A nanobody interface on the DNA-binding protein VF530

Target, DNA-binding protein VF530: MMTEEERIELQKNNPLHGLKMETMLQELVDFYGWDILDAAMRFNCFHTKPTIASSVKYLKKTDWAREKVENFYLYRFKRMPRASEEEYQLPPRARTFRHGLEPKEPMELTVESILKSQAKAASAHKARSSGQNKNRRRPRD

Starting nanobody (VHH): QLQLVESGGGLVQAGGSMRLSCAASRNSYASLMGWHRQAPGKQRELVAKIYVFKINYADSVKGRFTISRDNTKNTVYLQMNSLKVEDTAVYYCAAYMRGTKKSYWGQGTQVTVSS

Modelled complex:
């Protein structure tokens, strides 16, 4: 486990470091538009009369939704390396990245490609869980 | 409101080089940015555009002009080499924002190439 000083320094390499939520969302909206973000997130505030202000209000009070957007920002928009299993347990803003990493060009997405990917993931999950008979709970925030 | 501001234009001799810059007034990440130009008495024409994965140039500038983007400074550049008198025009920066579905244009910067 790294020291606190080491962690603080490597957190500066996180693209979310010092990034206001309003700015994060504005960048995503500028690039993808609300229709793509709605398809990816499935939040009502991204679908019905979306604005930066109303969406930020929702994200500030809803931790799991905020982290979903932050993960999208890190891994789809900035294309940062996947977090290790240990780092994945941390909130997206707390994650560390090595020195010398540069963000990559955003992933090209369409509403159609997102929906296809979600349908494929749902089919794979259903196939695996059909033989296990588990009572699924909502993910914790 | 997004505003684009061009800089770097002016007078240059034929065969010379010049670099144009375009900065956005706020943090933004447009999916499409580019440069257009309008010579006296002519229609505005595309010079170069950069879409995240692809760069396109007008045939008349290929090999001489290079578009690039600095995402950390929210800036797009046009490097113009081997300039010709025919390159004389007002050069405009443009960006397309998917969130508003609108194109945004700068005020333009004059480039004059003298023989």
């Amino acid at each position: 486990m790294m020291t606190e000083e080491e962690r603080i320094e490597l957190q500066k390499n996180n693209p979310l470091h010092g990034l206001k939520m309003e700015t994060m969302l504005q960048e995503l909206v500028d690039f993808y538009g609300w229709d793509i973000l709605d398809a990816a997130m499935r939040f009502n505030c991204f679908h019905t009369k979306p604005t930066i202000a109303s969406s930020v209000k929702y994200l500030k009070k809803t931790d799991w939704a905020r982290e979903k957007v932050e993960n999208f920002y890190l891994y789809r928009f900035k294309r940062m390396p996947r977090a290790s299993e240990e780092e994945y347990q941390l909130p997206p803003r707390a994650r560390t990245f090595r020195h010398g990493l540069e963000p990559k060009e955003p992933m090209e997405l369409t509403v159609e490609s997102i929906l296809k990917s979600q349908a494929k993931a749902a089919s794979a999950h259903k196939a695996r869980s059909s033989g296990q008979n588990k009572n699924r709970r909502r993910p914790r925030d | 409101q997004l505003q684009l501001v061009e800089s770097g234009g002016g007078l240059v001799q034929a065969g010379g080089s010049m670099r144009l810059s375009c900065a956005a007034s706020r943090n933004s990440y447009a999916s499409l940015m580019g440069w257009h130009r309008q010579a006296p008495g002519k229609q505005r024409e595309l010079v170069a555009k950069i879409y995240v994965f692809k760069i396109n140039y007008a045939d008349s500038v290929k090999g001489r002009f290079t578009i690039s983007r600095d995402n950390t400074k929210n800036t797009v550049y046009l490097q113009m080499n081997s300039l010709k008198v025919e390159d004389t025009a007002v050069y405009y920066c443009a960006a397309y924002m998917r969130g508003t579905k609108k194109s945004y244009w700068g005020q333009g910067t004059q480039v004059t190439v003298s023989s």

The site combined a helical face of the target, running from Thr23 to Tyr32 and including Phe77, with a loop around Glu105, Pro106 and Glu108. It offered aromatic surface bordered by acidic side chains. Residues are numbered sequentially along each chain, not by an antibody scheme.

In the starting binder's CDR1, Arg26 lay against target Gln26 and formed a salt bridge with Asp30, while Asn27 met target Thr23. Binder Tyr29 touched target Phe31, Phe77 and Pro106 and hydrogen-bonded to Glu105. Binder Ser31 and, in CDR2, Val52 also met target Phe31, and Phe53 reached target Glu108. CDR3 residues 97 to 99 ran along target residues 29 to 32. All structures and outcomes here were computed, and nothing was measured in a laboratory.

The first variant, M97Q, had much weaker predicted binding than the start. Binder Met97 had rested against target Asp30, whereas the glutamine variant could not be placed reliably. Glutamine is similar in length but more polar, so lost nonpolar packing may have mattered in this setting. The start remained the working design.

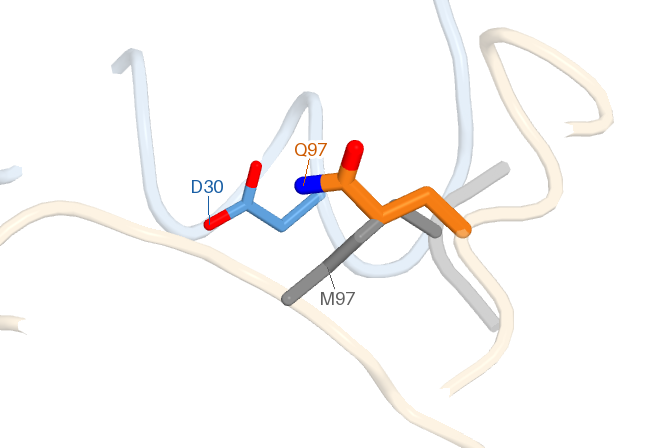
M97Q is overlaid on the earlier pose beside target Asp30, with the old side chain gray, the new one orange and the target's residues blue. The close-ups each come from a single predicted structure, whose polar contacts are dashed; only those that persist from model to model count as bonds in the text.

V52F left predicted binding about the same. The larger side chain kept the contact with target Phe31 and also reached Glu108. Elsewhere, binder Ser28 gained a hydrogen bond to target Asp30, and binder Arg98 traded its packing against target Phe31 for polar contacts with Tyr32 and Asp35. These changes brought no net benefit, and the mutation was set aside.

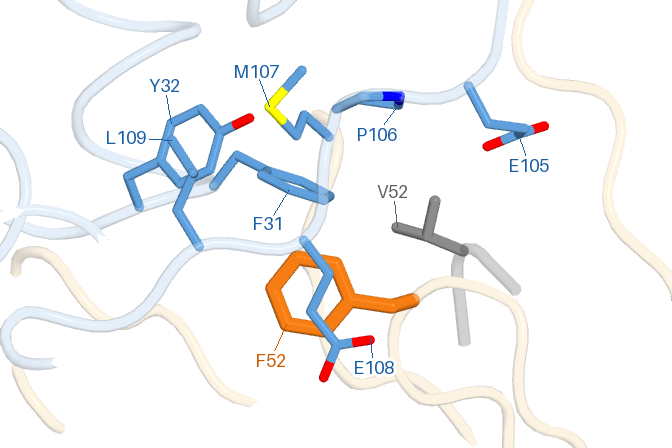
V52F is shown among target Phe31, Tyr32 and the loop from Glu105 to Leu109.

With S31L, predicted binding became much stronger. Binder Ser31 had touched target Phe31, yet the leucine had no consistent partner. Instead the pose shifted: binder Ala30 met target Phe31, binder Arg98 paired with target Glu108, and the backbone hydrogen bond from binder Gly99 moved from target Val29 to Asp30. Binder Tyr29 lost its bond to target Glu105, and Arg98 left target Tyr32. Leucine may therefore have acted indirectly, by changing how the loops sat. This became the working design.

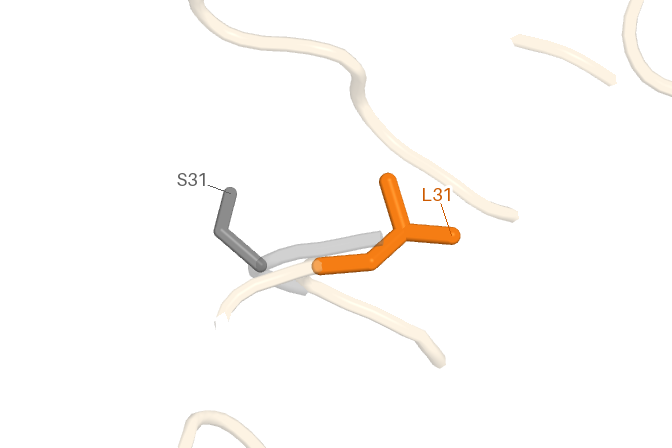
S31L is shown with the old binder laid onto the new pose and no target residue near enough to draw.

M97K was expected to reduce affinity sharply. Methionine's contact with target Asp30 gave way to a complex with no dependable pose. Lysine might seem a natural partner for aspartate, but a salt bridge needs suitable geometry to repay the cost of removing water from both charges, and that may have been lacking.

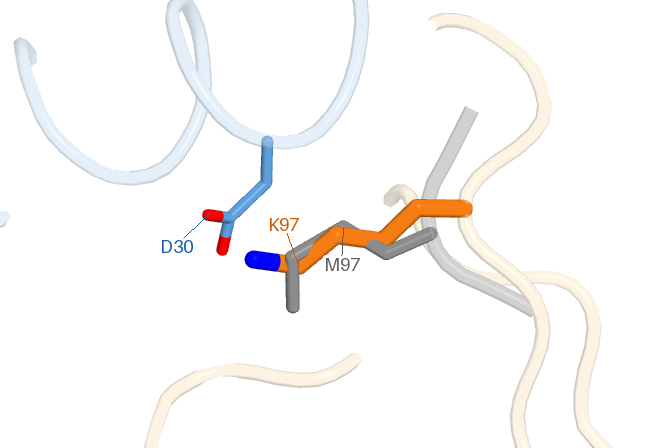
M97K is overlaid on the earlier pose next to target Asp30.

R98I made predicted binding much weaker. Binder Arg98 had provided a backbone hydrogen bond to target Asp30, packing against Phe31 and a salt bridge to Glu108. With isoleucine, the binder's placement was uncertain. A short, branched hydrocarbon cannot both lie along a ring and carry a charge to an acid beyond it, which plausibly explains the loss.

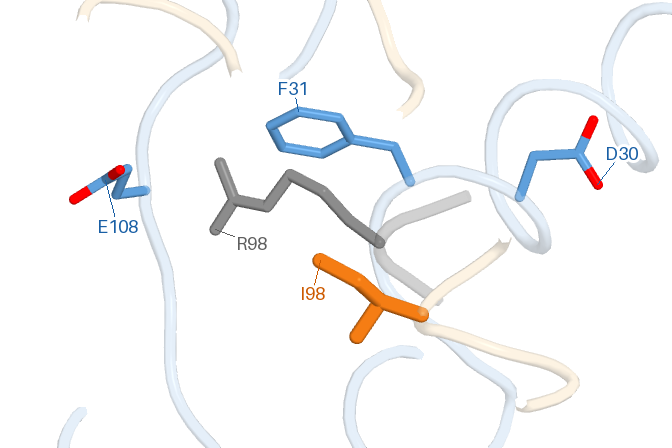
R98I is shown with target Asp30, Phe31 and Glu108.

Predicted binding was also much weaker for G99Q. The backbone of binder Gly99 had hydrogen-bonded to those of target Asp30 and Phe31, and no reliable arrangement emerged after the mutation. So close an approach between main chains probably leaves little room for a side chain.

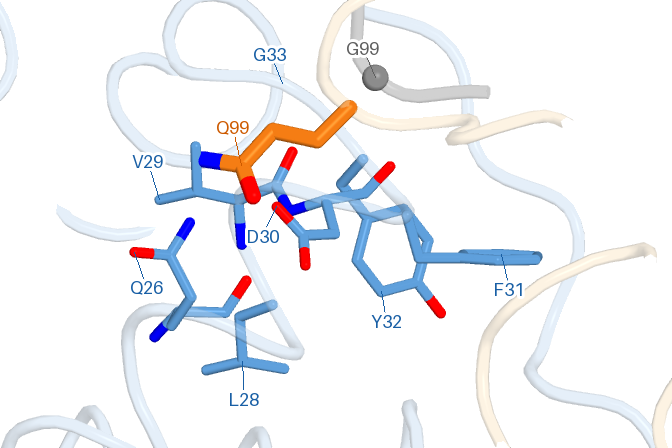
G99Q is overlaid on the earlier pose near target Gln26 and Leu28 through Gly33.

R98W was expected to cause a large reduction in affinity. Tryptophan could in principle stack on target Phe31, but no convincing complex was obtained. It lacks the charge that paired arginine with target Glu108, and its rigid ring may also have fitted poorly.

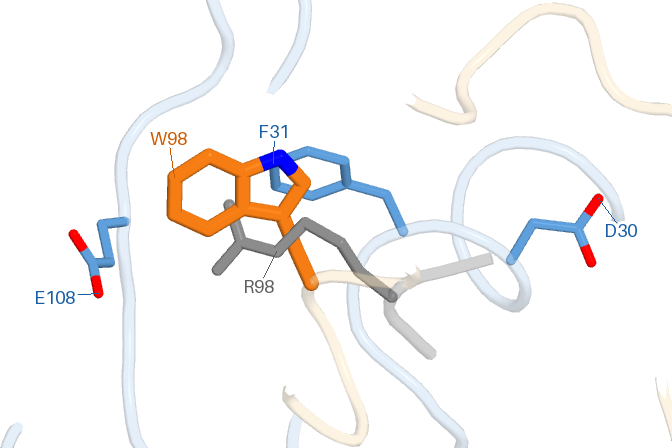
R98W appears beside target Asp30, Phe31 and Glu108.

The double mutation R26K/A30V gave much weaker predicted binding. Binder Arg26 had engaged target Gln26 and Asp30, while binder Ala30 nestled among target Phe31, Phe77 and Pro106. The variant had no well-defined pose. Lysine keeps the charge but changes the hydrogen-bonding geometry, and valine could crowd a snug position, so either might have been responsible.

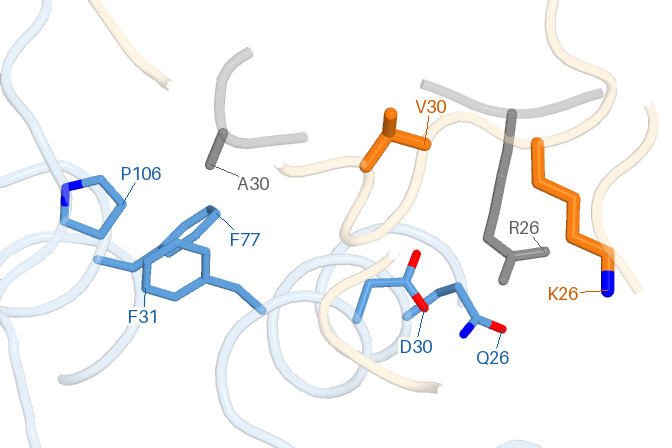
R26K/A30V is overlaid on the earlier pose with target Gln26, Asp30, Phe31, Phe77 and Pro106.

For S28R/Y29W, predicted affinity fell steeply. Binder Ser28 had touched target Glu27, and binder Tyr29 had lain against target Phe77 and Lys78 while hydrogen-bonding to the backbones of Phe77 and Lys104. The new contacts could not be established. Losing the tyrosine hydroxyl and adding bulk at two adjacent positions are both possible causes.

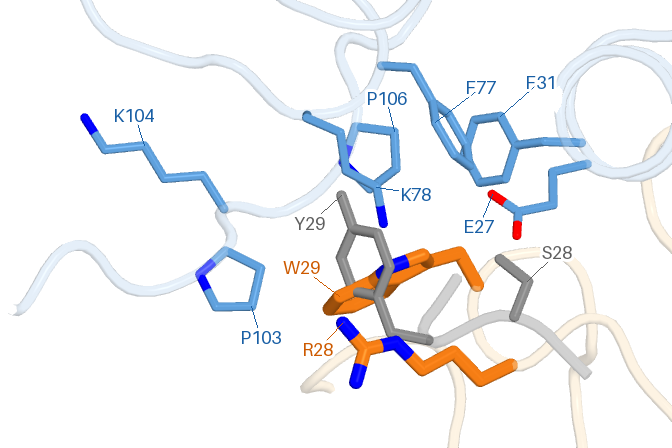
S28R/Y29W is shown with target residues including Glu27, Phe77, Lys78 and Lys104.

K54S/R98K weakened predicted binding greatly. Binder Lys54 had formed a salt bridge with target Glu105, which the serine only grazed. Lysine at binder position 98 still met target Phe31 and paired with Glu108, but lacked the backbone bond to Asp30. The lost charge pair at position 54 is a reasonable suspect, although this variant did not separate the two mutations.

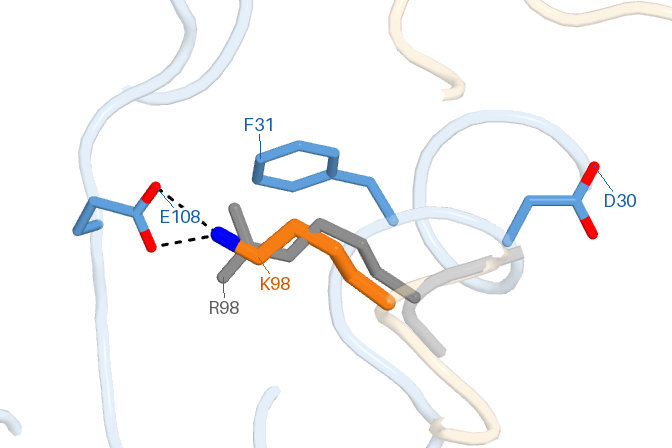
The R98K mutation of this pair is shown with target Asp30, Phe31 and Glu108.

G99S was expected to reduce affinity by a wide margin. Where glycine had bonded to the backbone of target Asp30 and Phe31, even this small side chain left the binder without a settled position. Together with G99Q, this suggested a need for glycine's compactness or its unusual backbone freedom.

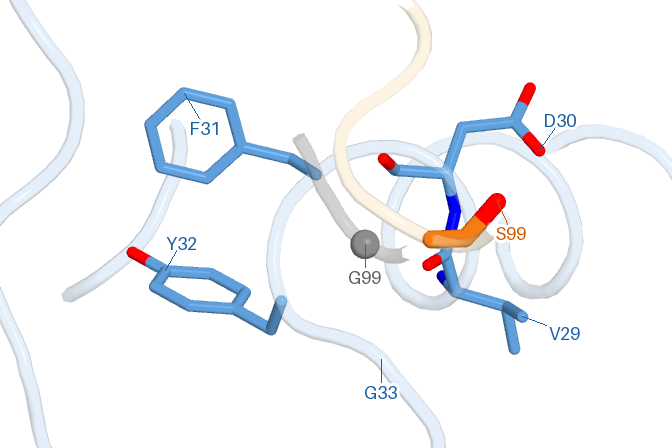
G99S is overlaid on the earlier pose alongside target Val29 through Gly33.

With R26N/Y29D, predicted binding was weaker. The binder took a different pose in which neither new residue held a lasting contact. Asparagine removed the charge that had paired with target Asp30, and aspartate replaced the ring against target Phe77 and Lys78 with a negative charge near an already acidic site. Either change could have contributed.

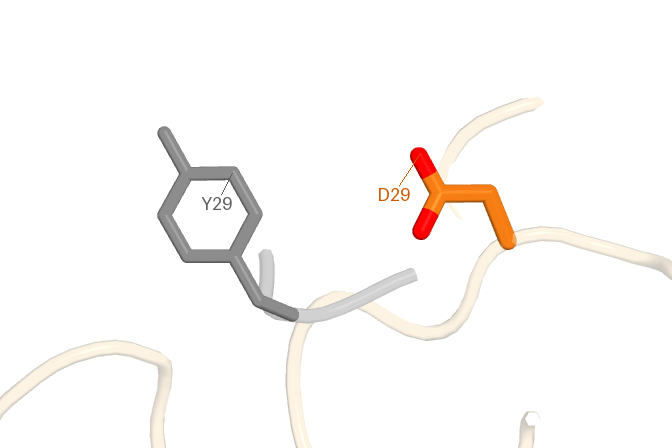
Y29D is shown with the old binder laid onto the new pose and no target residue within drawing distance.

S28A/K54R led to much weaker predicted binding. Alanine lost the serine's contact with target Glu27, while arginine kept the salt bridge to target Glu105 without lysine's packing. Binder Tyr29 and Ala30 gained contact with target Glu27, and binder Leu31 with target Asp30. Meanwhile Ala30 left target Phe31, and binder Val52 left target Glu105. These modest exchanges did not readily explain so large a drop. The working design still carried only S31L.

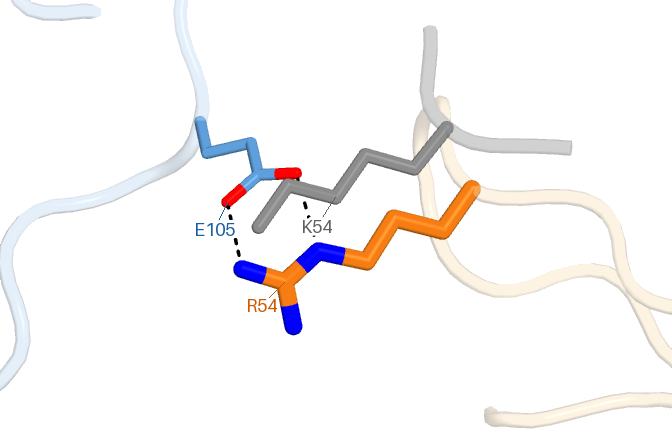
The K54R mutation of this pair is shown with target Glu105.

S28I/V52F was expected to enhance affinity. Binder Ile28 had no persistent contact where serine had touched target Glu27. Binder position 52 moved from target Pro103 and Glu105 to Phe31, Phe77 and Pro106, a nonpolar cluster well suited to a phenyl ring. Binder residues 29 to 31 rearranged just as in S28A/K54R, so that shift alone was unlikely to be the cause. The aromatic packing is an attractive explanation, but V52F had been neutral in the starting design and S28I was never tried alone. Both mutations entered the working design.

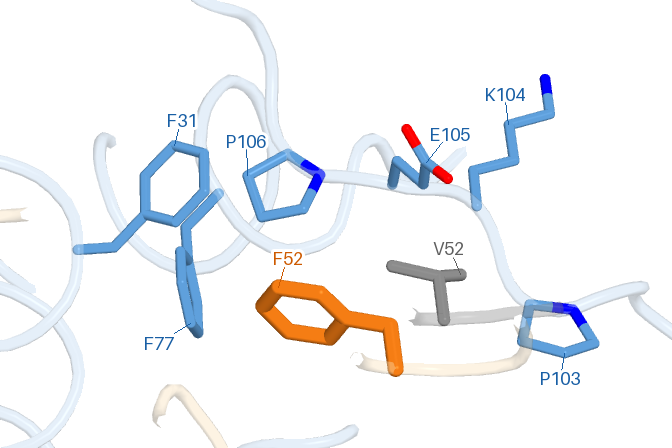
The V52F mutation of this pair is shown with target Phe31, Phe77 and Pro103 through Pro106.

M97Q, made in this working design, strengthened predicted binding. Glutamine preserved the packing against target Asp30 and added a hydrogen bond to it, while binder Asn27 gained contact with target Glu27. The same mutation had been very unfavorable at the start, so the intervening changes presumably positioned the amide where it could find a partner. It was kept.

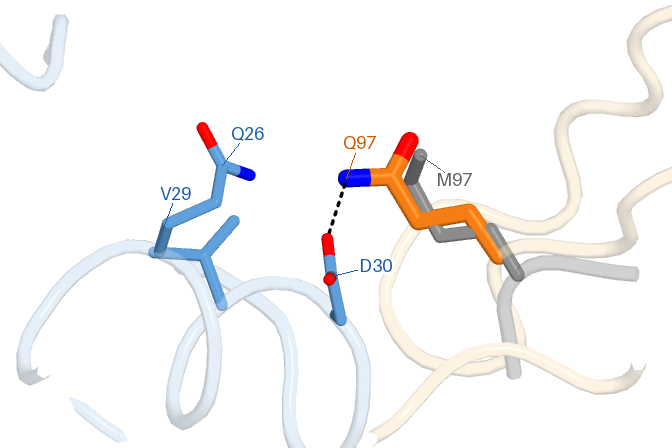
M97Q is shown with target Gln26, Val29 and Asp30.

R98K alone left predicted affinity essentially unchanged. Lysine retained the backbone bond to target Asp30, the packing against Phe31 and the salt bridge to Glu108, losing only a hydrogen bond to the Phe31 backbone. A long, positive side chain apparently sufficed here. This added suspicion to K54S in the earlier pair, though the backgrounds differed. The working design kept Arg98.

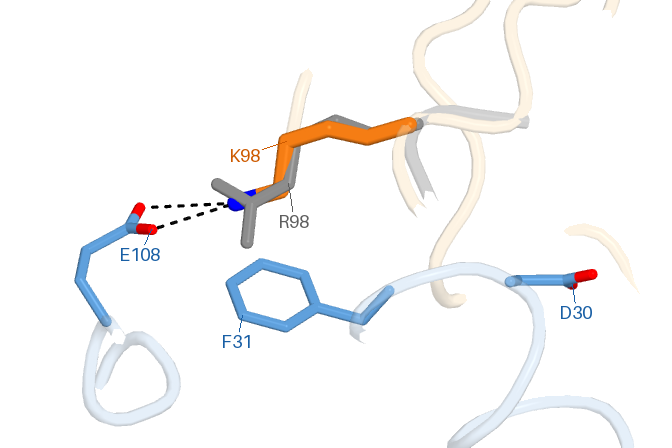
R98K is drawn beside target Asp30, Phe31 and Glu108.

Predicted binding was much weaker with R98I/G99K. Isoleucine held none of arginine's contacts. Binder Lys99 lay against target Phe31 and Tyr32 but lacked glycine's backbone bond to Asp30, and binder Ala30 lost target Phe77. The result agreed with the earlier R98I and Gly99 variants, although the share of each mutation was unknown. Neither was kept.

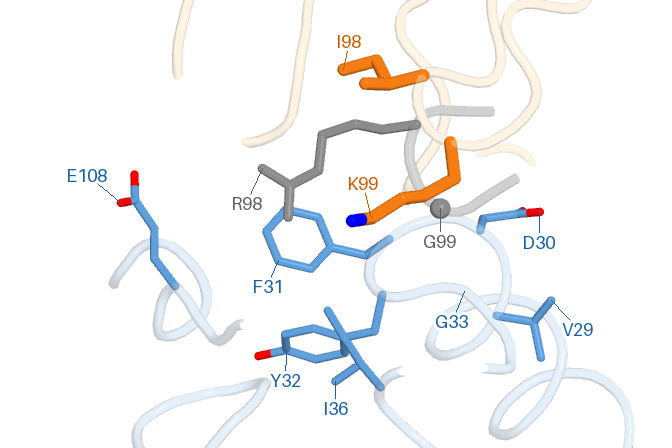
R98I/G99K is shown with target Val29 through Gly33, Ile36 and Glu108.

The best design overall carried S28I/S31L/V52F/M97Q, with a confidently modelled interface and much stronger predicted binding than the start.

Final sequence: QLQLVESGGGLVQAGGSMRLSCAASRNIYALLMGWHRQAPGKQRELVAKIYFFKINYADSVKGRFTISRDNTKNTVYLQMNSLKVEDTAVYYCAAYQRGTKKSYWGQGTQVTVSS

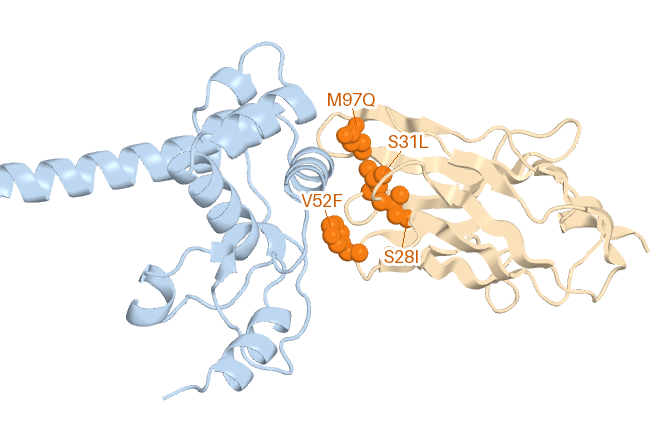
The whole final complex is shown with the target pale blue, the binder pale orange and the side chains of S28I/S31L/V52F/M97Q as orange spheres.

The predictions favor a binder whose CDR3 backbone lies close against target Asp30 and Phe31. That means glycine at binder position 99 and a long, positive side chain at 98 to reach target Glu108, either arginine or, in the final setting, lysine. At binder position 97, glutamine was favored for its bond to target Asp30 once the other three mutations were present, and methionine before that. Leucine was strongly favored at binder position 31, apparently through its effect on the pose.

Around this core, the predictions favor binder Phe52 against target Phe31 and Pro106, in combination with Ile28. They also support keeping binder Arg26 and Lys54 opposite target Asp30 and Glu105, and binder Tyr29 and Ala30 against target Glu27 and Phe77, although these four positions were changed only in paired mutations. They disfavor a side chain at binder position 99, hydrophobic replacements at 98 and lysine at 97.